# Design review: a nanobody against a DUF559 domain protein

The starting design is a 118-residue nanobody (VHH) set against an alanine-rich helix and a neighbouring strand of a DUF559 domain-containing protein from Microbacteriaceae. Every structure and binding outcome here is a prediction, with no measured affinity behind it.

Target, possibly one domain of the full protein: METRLRLHLRDARLPEPQVNAPIEDLYGEFVALGDLVYPEHRVVVEYDGGHHRTIEDQYNRDIDREYKIRSVGWELIRLNKSHLRNRAAVAKARVAAALDARACK

Starting nanobody: EVQLVESGGGLVQPGGSLRLSCTASGMISRINVMGWYRQAPGNQRELAATITSRGRAFYADSVKGRFTISRDKNTVYLQMNSLKPEDTAVYYCHLDQLGPYGGFEKYWGQGTQVTVSS

Predicted structure:
């Protein structure tokens, strides 16, 4: 699924992300591993298959992880299967919005 | 909270044009898209066009080349040219924005009817 999402982002002419790459804080310290990572924009895109929320402890760790990622200045864009419908138009638009908000221009 | 006020629908002959507008007000995130969805009778609501705050636009295949979306801050416009009977639907202004917990939040206008008929 991450491969399909990456190919959709390429089709939208968005920058090429790093795949399965580290998310780092301002000091270069490891925070988490991200599915699709844009270090220059400090944006991470993650695909949620929907099955990972069946265990309460995993759900709570996901919340803590997302809070940590945001607390060090990254934006996390979580996408699921429904966002890939219609040639991934919603996924493309959401990722584009995040990158545009973080652009230097 | 966010409020969407939309206008511009109506009845038009095939080949005609209409322009829709929508203004969002309230608590609007820096990471958002605005746009239009449409729903024909008996169908599911589907995306027509969206646009980022910096002007990057995305279109459904069925409207590419005929519809143009544009945006000025929190006001979005949909120029609909070369209208076909198949474009007949209720058009809903849409805001999709990143919420404080990392998920996106969707907001909808009340809808405006577009009817393309001879």
């Amino acid at each position: 699924m991450e491969t399909r999402l990456r190919l959709h982002l390429r089709d939208a002419r968005l920058p090429e992300p790093q795949v399965n790459a580290p998310i780092e804080d301002l000091y270069g310290e490891f925070v988490a591993l991200g599915d699709l990572v844009y270090p220059e924009h400090r944006v991470v895109v993650e695909y949620d298959g929907g099955h990972h929320r069946t265990i309460e402890d995993q759900y709570n760790r996901d919340i803590d992880r997302e809070y940590k990622i945001r607390s060090v200045g990254w934006e996390l864009i979580r996408l699921n299967k429904s966002h890939l419908r219609n040639r991934a138009a919603v996924a493309k638009a959401r990722v584009a919005a995040a990158l545009d908000a973080r652009a230097c221009k | 909270e966010v409020q969407l006020v939309e206008s511009g629908g109506g009845l038009v002959q095939p080949g005609g044009s209409l322009r829709l507008s929508c203004t969002a007000s309230g608590m609007i995130s820096r990471i958002n898209v605005m746009g239009w969805y449409r729903q024909a009778p008996g169908n599911q609501r589907e995306l027509a066009a969206t646009i980022t705050s910096r002007g990057r636009a995305f279109y459904a295949d069925s409207v590419k080349g005929r519809f143009t979306i544009s945006r000025d801050k929190n006001t979005v416009y949909l120029q609909m040219n070369s209208l076909k009977p198949e474009d007949t639907a209720v058009y809903y202004c849409h805001l999709d924005q990143l919420g404080p917990y990392g998920g996106f939040e969707k907001y909808w206008g009340q809808g405006t009817q577009v009817t393309v008929s001879s």

Numbering is sequential along each chain, not by an antibody scheme. The binder's Ile31 and Val33 (CDR1) and Thr52 and Phe58 (CDR2) cover the target helix around Ala93, Ala96 and Ala97. In CDR3, Leu98 and Phe104 rest against the target strand at Ile77. Salt bridges join binder Arg56 to target Asp100, binder Asp61 to target Arg87, and binder Asp96 to target Arg94. Each mutant is made from the current lead and compared with it.

Mutant 1. F104Y adds a hydroxyl to the CDR3 ring that lies against target Ile77 and Arg94. It is predicted to bind much worse, and the starting design stays. No reliable pose emerges, leaving so large an effect from so small a change unexplained.

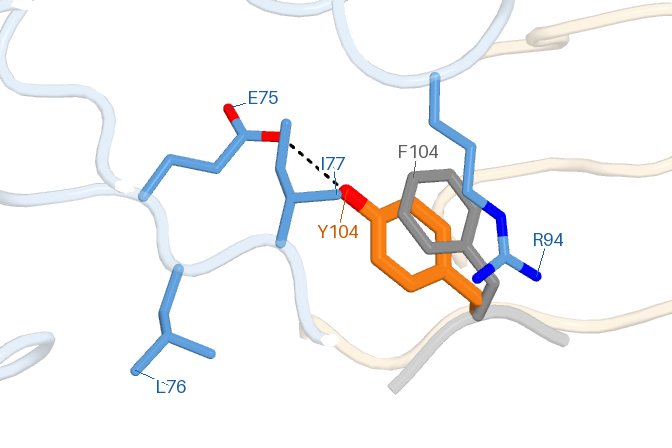
F104Y near target Glu75, Leu76, Ile77 and Arg94, with the old side chain gray, the new one orange and target residues blue. Each close-up shows one of several predicted models, with close polar atoms joined by dashes; the text follows the consensus of the predictions, so the two can differ.

Mutant 2. G103D+F104Y pairs the same ring change with an aspartate in place of a glycine that has no steady target contact. Predicted affinity increases, making this the current lead. Tyr104 keeps the phenylalanine's partners. Binder Ile31 and Phe58 pick up target Ala101 and Ala89 respectively, while binder Thr52 loses its hydrogen bond to target Asp100. Comparison with mutant 1 shows that Asp103 makes the difference when tyrosine is present. It has no steady partner itself, so it may act by restricting the loop or complementing nearby positive charge.

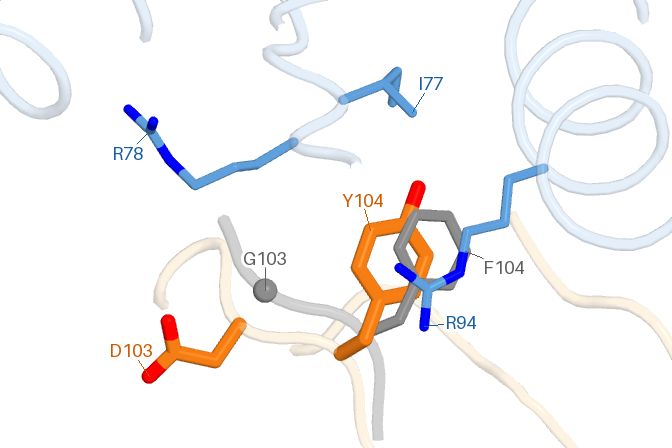
G103D+F104Y beside target Ile77, Arg78 and Arg94.

Mutant 3. L98R puts a long, charged side chain in CDR3, where leucine now only grazes target Glu75 and Ile77. The modelled interaction gets far weaker. The mutant finds no dependable placement, so having a glutamate nearby is apparently not enough for arginine in this loop.

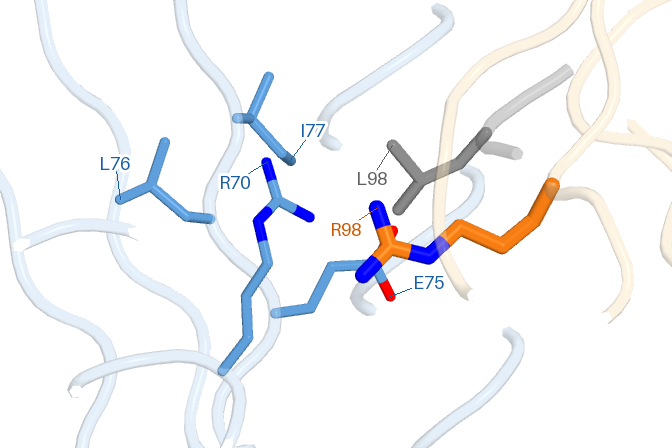
L98R near target Arg70, Glu75, Leu76 and Ile77.

Mutant 4. L98F tries an aromatic ring at that same lightly engaged position. It is predicted to diminish binding sharply. The ring lies against target Glu75, and binder Asp61 loses its packing with target Arg87. A ring cannot satisfy the glutamate's charge, though that hardly explains the size of the loss.

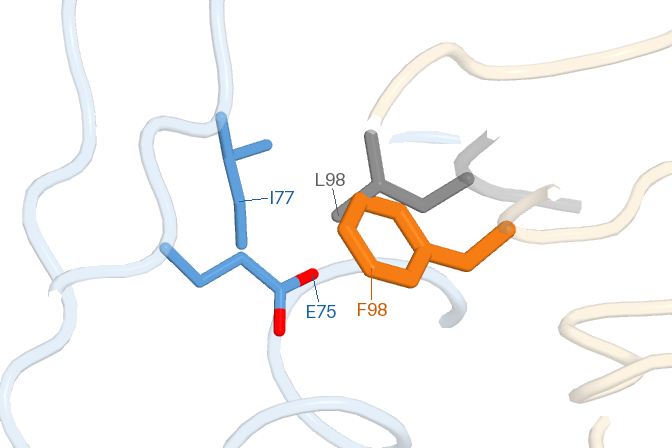
L98F with target Glu75 and Ile77.

Mutant 5. V33R+T52D+D96S changes the valine over target Ala93, the threonine over target Ala96 and Ala97, and the aspartate paired with target Arg94. The set is predicted to be very harmful, and the complex cannot be modelled with confidence. Placing charges on a nonpolar helix face and removing a salt bridge are both plausible causes.

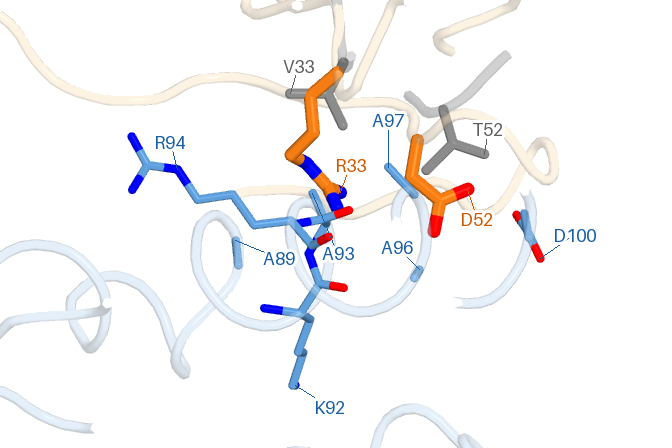
V33R+T52D overlaid on the earlier design's pose, near target Lys92, Ala93, Ala96 and Ala97.

Mutant 6. Y101I+Y104D replaces two CDR3 tyrosines, the first brushing target Arg70 and the second resting on target Ile77 and Arg94. Predicted affinity decreases steeply, with no convincing pose. Losing the ring at 104 is the likelier cause, since a short carboxylate covers little nonpolar surface.

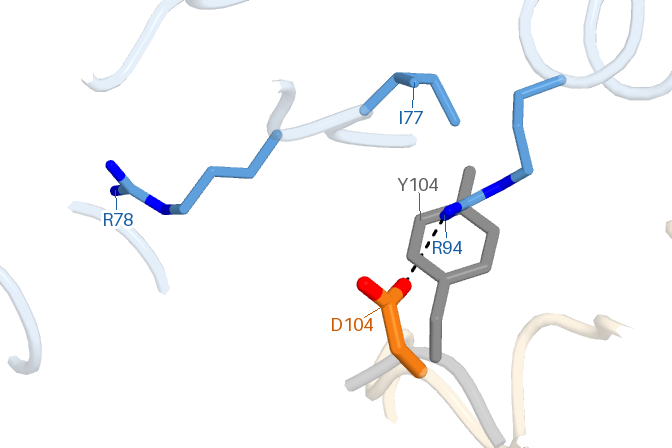
Y104D beside target Ile77, Arg78 and Arg94.

Mutant 7. I31V+D96F shortens the isoleucine spanning target Glu75, Ala97, Ala98 and Ala101, and replaces the acidic partner of target Arg94. This mutant is predicted to bind far worse, and its position on the target is uncertain. Thinner packing, the missing salt bridge or both could be responsible.

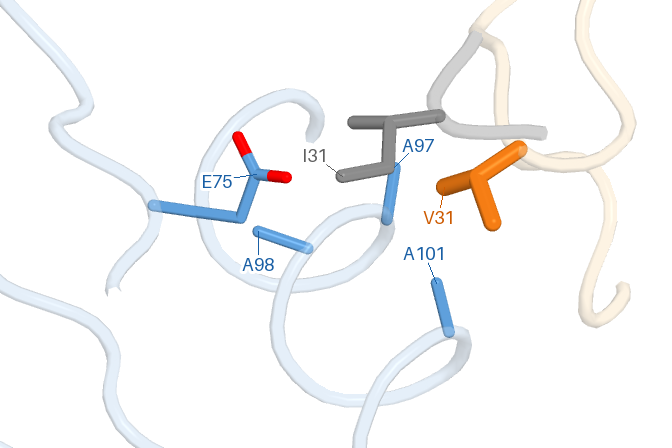
I31V overlaid on the earlier design's pose, with target Glu75, Ala97, Ala98 and Ala101.

Mutant 8. I31Y+Y101Q+G102Y enlarges that same isoleucine and changes two CDR3 residues that skim target Arg70. The modelled interaction gets much weaker, and no trustworthy pose results. Tyrosine may crowd the helix at 31, or the loop may need its glycine at 102; the effects cannot be separated.

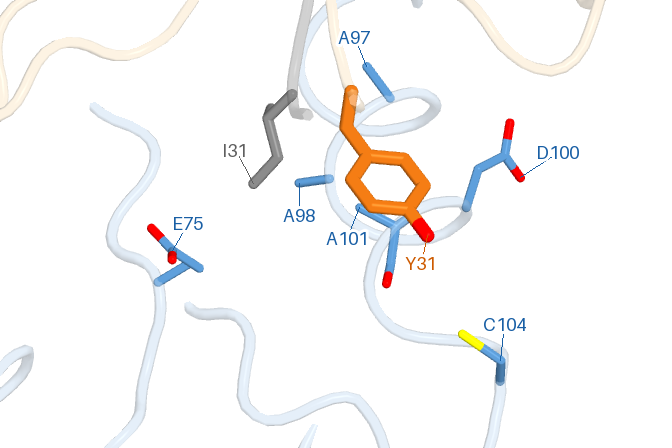
I31Y overlaid on the earlier design's pose, near target Glu75, Ala97, Ala98 and Ala101.

Mutant 9. Y104A cuts the side chain lying on target Ile77 and Arg94 down to a methyl. It is predicted to be severely harmful, and the binder no longer docks reliably. This lone mutation suggests that the ring matters, whether by covering the target or by supporting CDR3.

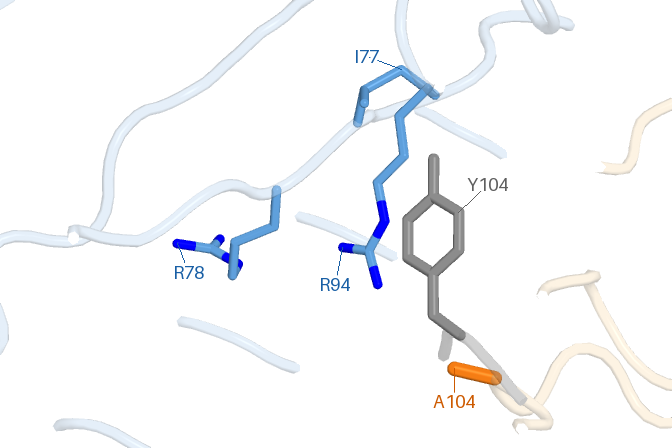
Y104A overlaid on the earlier design's pose, beside target Ile77, Arg78 and Arg94.

Mutant 10. N32K+V33A+F58Y alters three helix-facing residues. Asn32 just reaches target Ala97, Val33 sits on target Ala93, and Phe58 covers target Ala89, Lys92, Ala93 and Ala96. Predicted affinity decreases greatly, and the pose shifts. Lys32 forms a salt bridge with target Glu75, and the framework gains contacts at target Arg85, Ala89 and Val90. However, Ala33 leaves target Ala93, Tyr58 leaves target Ala89, and binder Ile31 loses most of its packing. The new contacts seem a poor trade for the original fit.

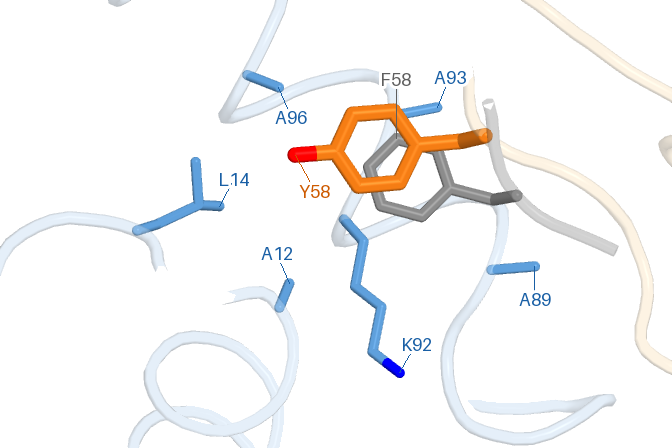
F58Y among target Ala12, Leu14, Ala89, Lys92, Ala93 and Ala96.

Mutant 11. R30Y+G99R replaces a CDR1 arginine hydrogen-bonded to the backbone of target Ala101, and a CDR3 glycine with no steady contact. The pair is predicted to diminish binding greatly. Tyr30 leans on target Ala101, while Arg99 finds no partner. Binder Thr52 regains its hydrogen bond, but the helix contacts gained in mutant 2 disappear. These modest changes do not fully explain the drop.

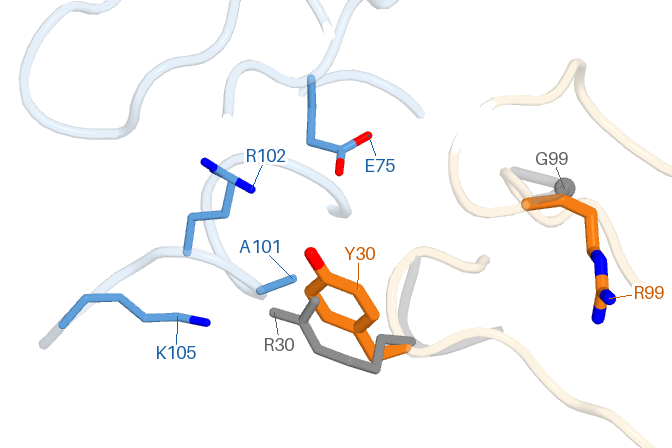
R30Y+G99R with target Glu75, Ala101, Arg102 and Lys105.

Mutant 12. Y59K+G102L+Y104D changes residues lightly touching target Asn86 and Arg70, along with the ring on target Ile77 and Arg94. It is predicted to bind much worse and yields no credible pose. Given mutant 9, removing the ring could be sufficient cause.

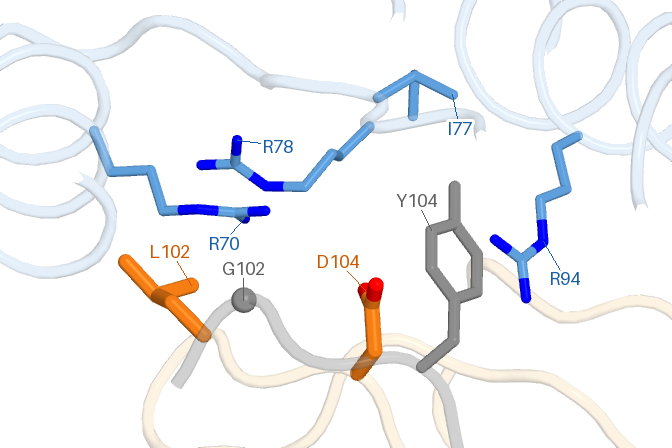
G102L+Y104D near target Arg70, Ile77, Arg78 and Arg94.

Mutant 13. R54T+D96I+G102K replaces the CDR2 arginine lying against target Asp100, the aspartate bridging to target Arg94, and the glycine near target Arg70. The modelled interaction gets far weaker, with no settled placement. As in mutants 5 and 7, the acid at 96 is gone, which implicates its salt bridge without isolating it.

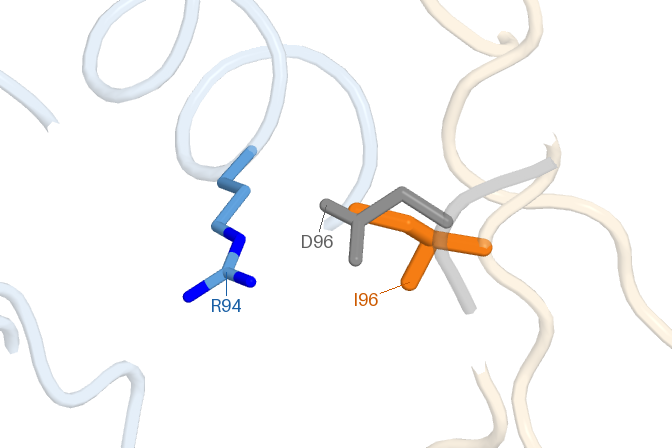
D96I overlaid on the earlier design's pose, next to target Arg94.

Mutant 14. R54Y+G102R+Y104K changes the residues facing target Asp100, Arg70 and the Ile77–Arg94 patch, respectively. The combination is predicted to be very harmful, and the pose is unresolved. Besides removing the ring, it brings positive charges toward target arginines, which probably repel them.

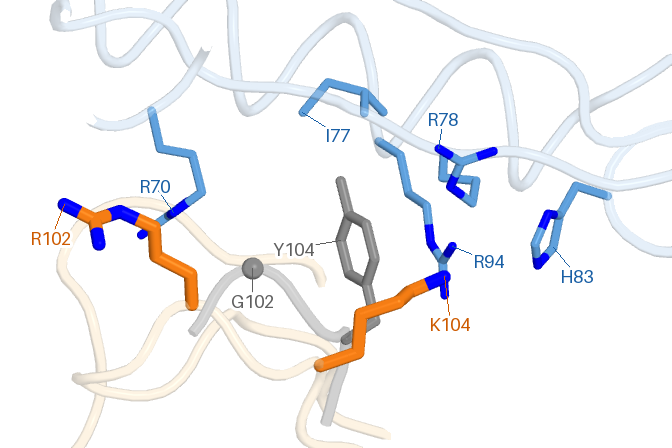
G102R+Y104K overlaid on the earlier design's pose, near target Arg70, Ile77, Arg78 and Arg94.

Mutant 15. V33I adds one carbon to the CDR1 side chain on target Ala93. It is predicted to boost binding and becomes the current lead. Ile33 now reaches target Arg94 too, binder Thr52 meets target Ala93, and the backbone of binder Tyr101 hydrogen-bonds to target Arg70. Binder Phe58 gives up target Ala96, and binder Tyr104 gives up target Ile77. Alanines leave room above a helix, and isoleucine probably fills it better while staying nonpolar.

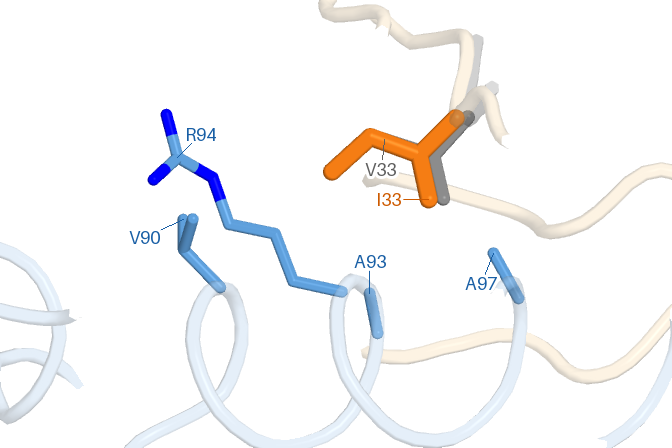
V33I against target Val90, Ala93, Arg94 and Ala97.

Mutant 16. L98R returns on the Ile33 lead, where leucine makes only glancing contact with target Glu75, Leu76 and Ile77. Predicted affinity decreases sharply. This time Arg98 forms a salt bridge with target Glu75, while binder Thr52 loses target Ala96. The contacts do not account for the loss, but an added salt bridge clearly does not guarantee a gain.

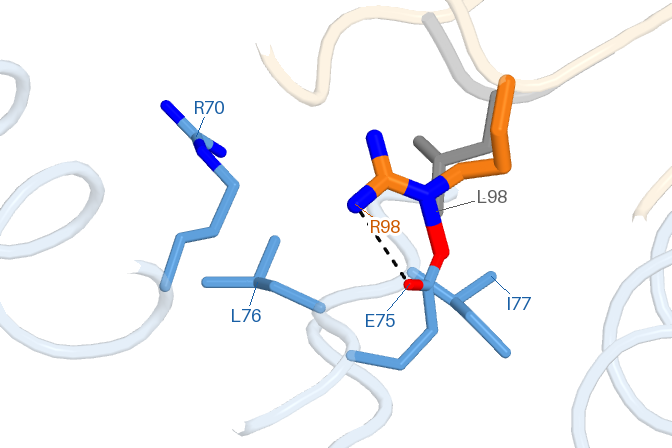
L98R with target Arg70, Glu75, Leu76 and Ile77.

Mutant 17. T50V+L98R+G99P combines that arginine with changes to a CDR2 threonine grazing target Ala89 and Ala93 and to the CDR3 glycine that lacks a steady contact. The mutant is predicted to bind better, and all three mutations enter the current lead. Val50 settles onto both alanines. Arg98 bridges to target Glu66 and Glu75 and hydrogen-bonds to the backbone of target Leu76, despite lying close to target Arg70 and Arg78. The backbones of binder Pro99 and Pro100 bond to target Arg70, replacing the bond from binder Tyr101. Proline may hold the loop where arginine can use these partners, and valine suits the nonpolar helix, but neither is tested alone.

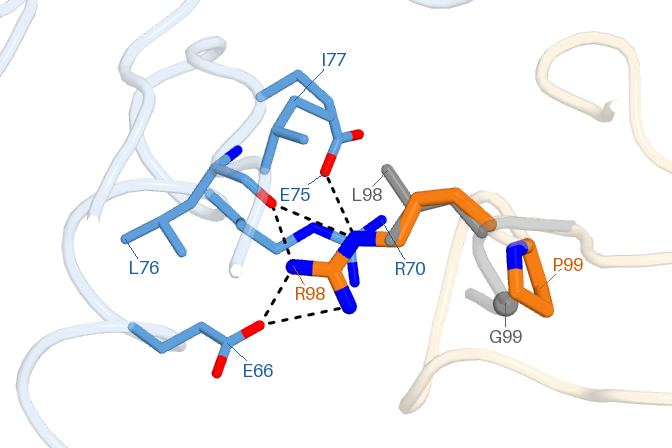
L98R+G99P near target Glu66, Arg70, Glu75, Leu76 and Ile77.

Mutant 18. R56K+Y101I changes a CDR2 arginine now hydrogen-bonded to the backbone of target Ala12, and a tyrosine at the fringe of target Arg70. The pair is predicted to be harmless but no improvement, so the lead stands. Lysine keeps the hydrogen bond and isoleucine makes the same slight contact, which probably explains the tolerance.

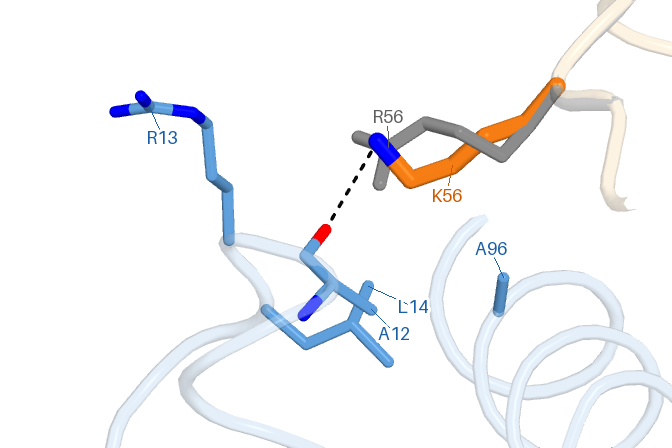
R56K beside target Ala12, Arg13, Leu14 and Ala96.

Mutant 19. R30V shortens a CDR1 side chain now resting on target Ala101. Predicted affinity is about the same, and the mutation is not carried forward. Valine scarcely reaches the alanine, suggesting that this edge contact contributes little.

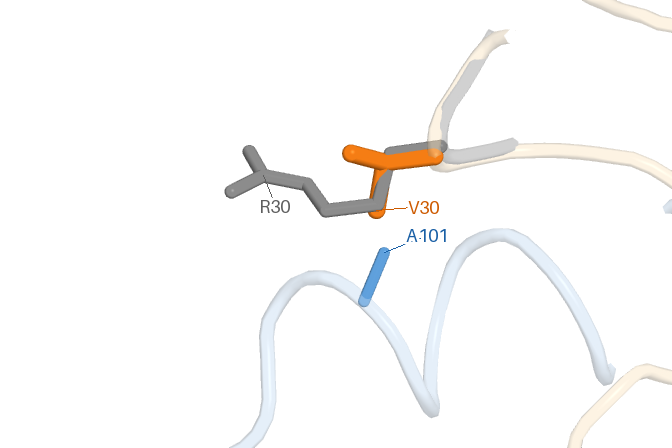
R30V next to target Ala101.

The best design is mutant 17, which carries V33I+T50V+L98R+G99P+G103D+F104Y. It is predicted to bind far better than the start, with a confidently modelled interface in which binder Asp103 forms a salt bridge with target Arg78.

Final nanobody: EVQLVESGGGLVQPGGSLRLSCTASGMISRINIMGWYRQAPGNQRELAAVITSRGRAFYADSVKGRFTISRDKNTVYLQMNSLKPEDTAVYYCHLDQRPPYGDYEKYWGQGTQVTVSS

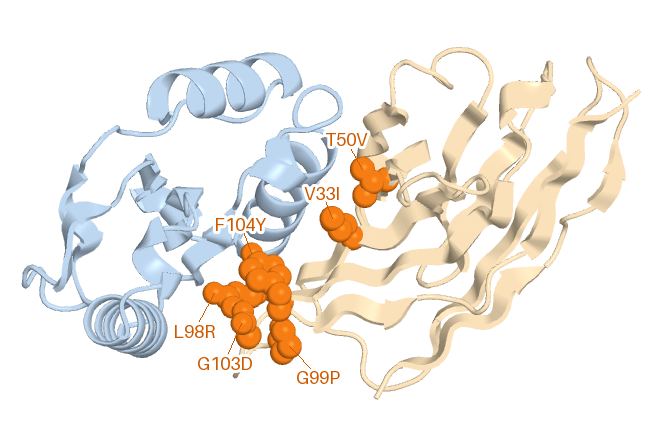
The final complex, with the target pale blue, the binder pale orange and side chains that differ from the start as orange spheres.

The predictions favor close, largely nonpolar coverage of the target helix from Ala89 to Ala101, supplied by binder Ile31, Ile33, Val50, Thr52 and Phe58. Isoleucine at 33 is the one mutation predicted to help by itself. Combinations that put charge at 33 and 52, shrink 33 or resize 31 all fare badly.

Around that core, they favor an aromatic ring at binder 104 against target Arg94, and acids at binder 96, 61 and 103 facing target Arg94, Arg87 and Arg78. The evidence for 96 comes only from combined mutations, and 61 is never varied. Context matters in CDR3: Tyr104 is favored only with Asp103, and Arg98, which reaches target Glu66 and Glu75, only with Val50 and Pro99. Those groups are best kept together, along with the loop backbone that bonds to target Arg70.

Binder positions 30, 56 and 101 tolerate valine, lysine and isoleucine respectively. The predictions argue against removing the ring at 104, dropping Asp96, replacing Gly102 (likewise tested only in combinations), or accepting a new salt bridge at the cost of helix packing.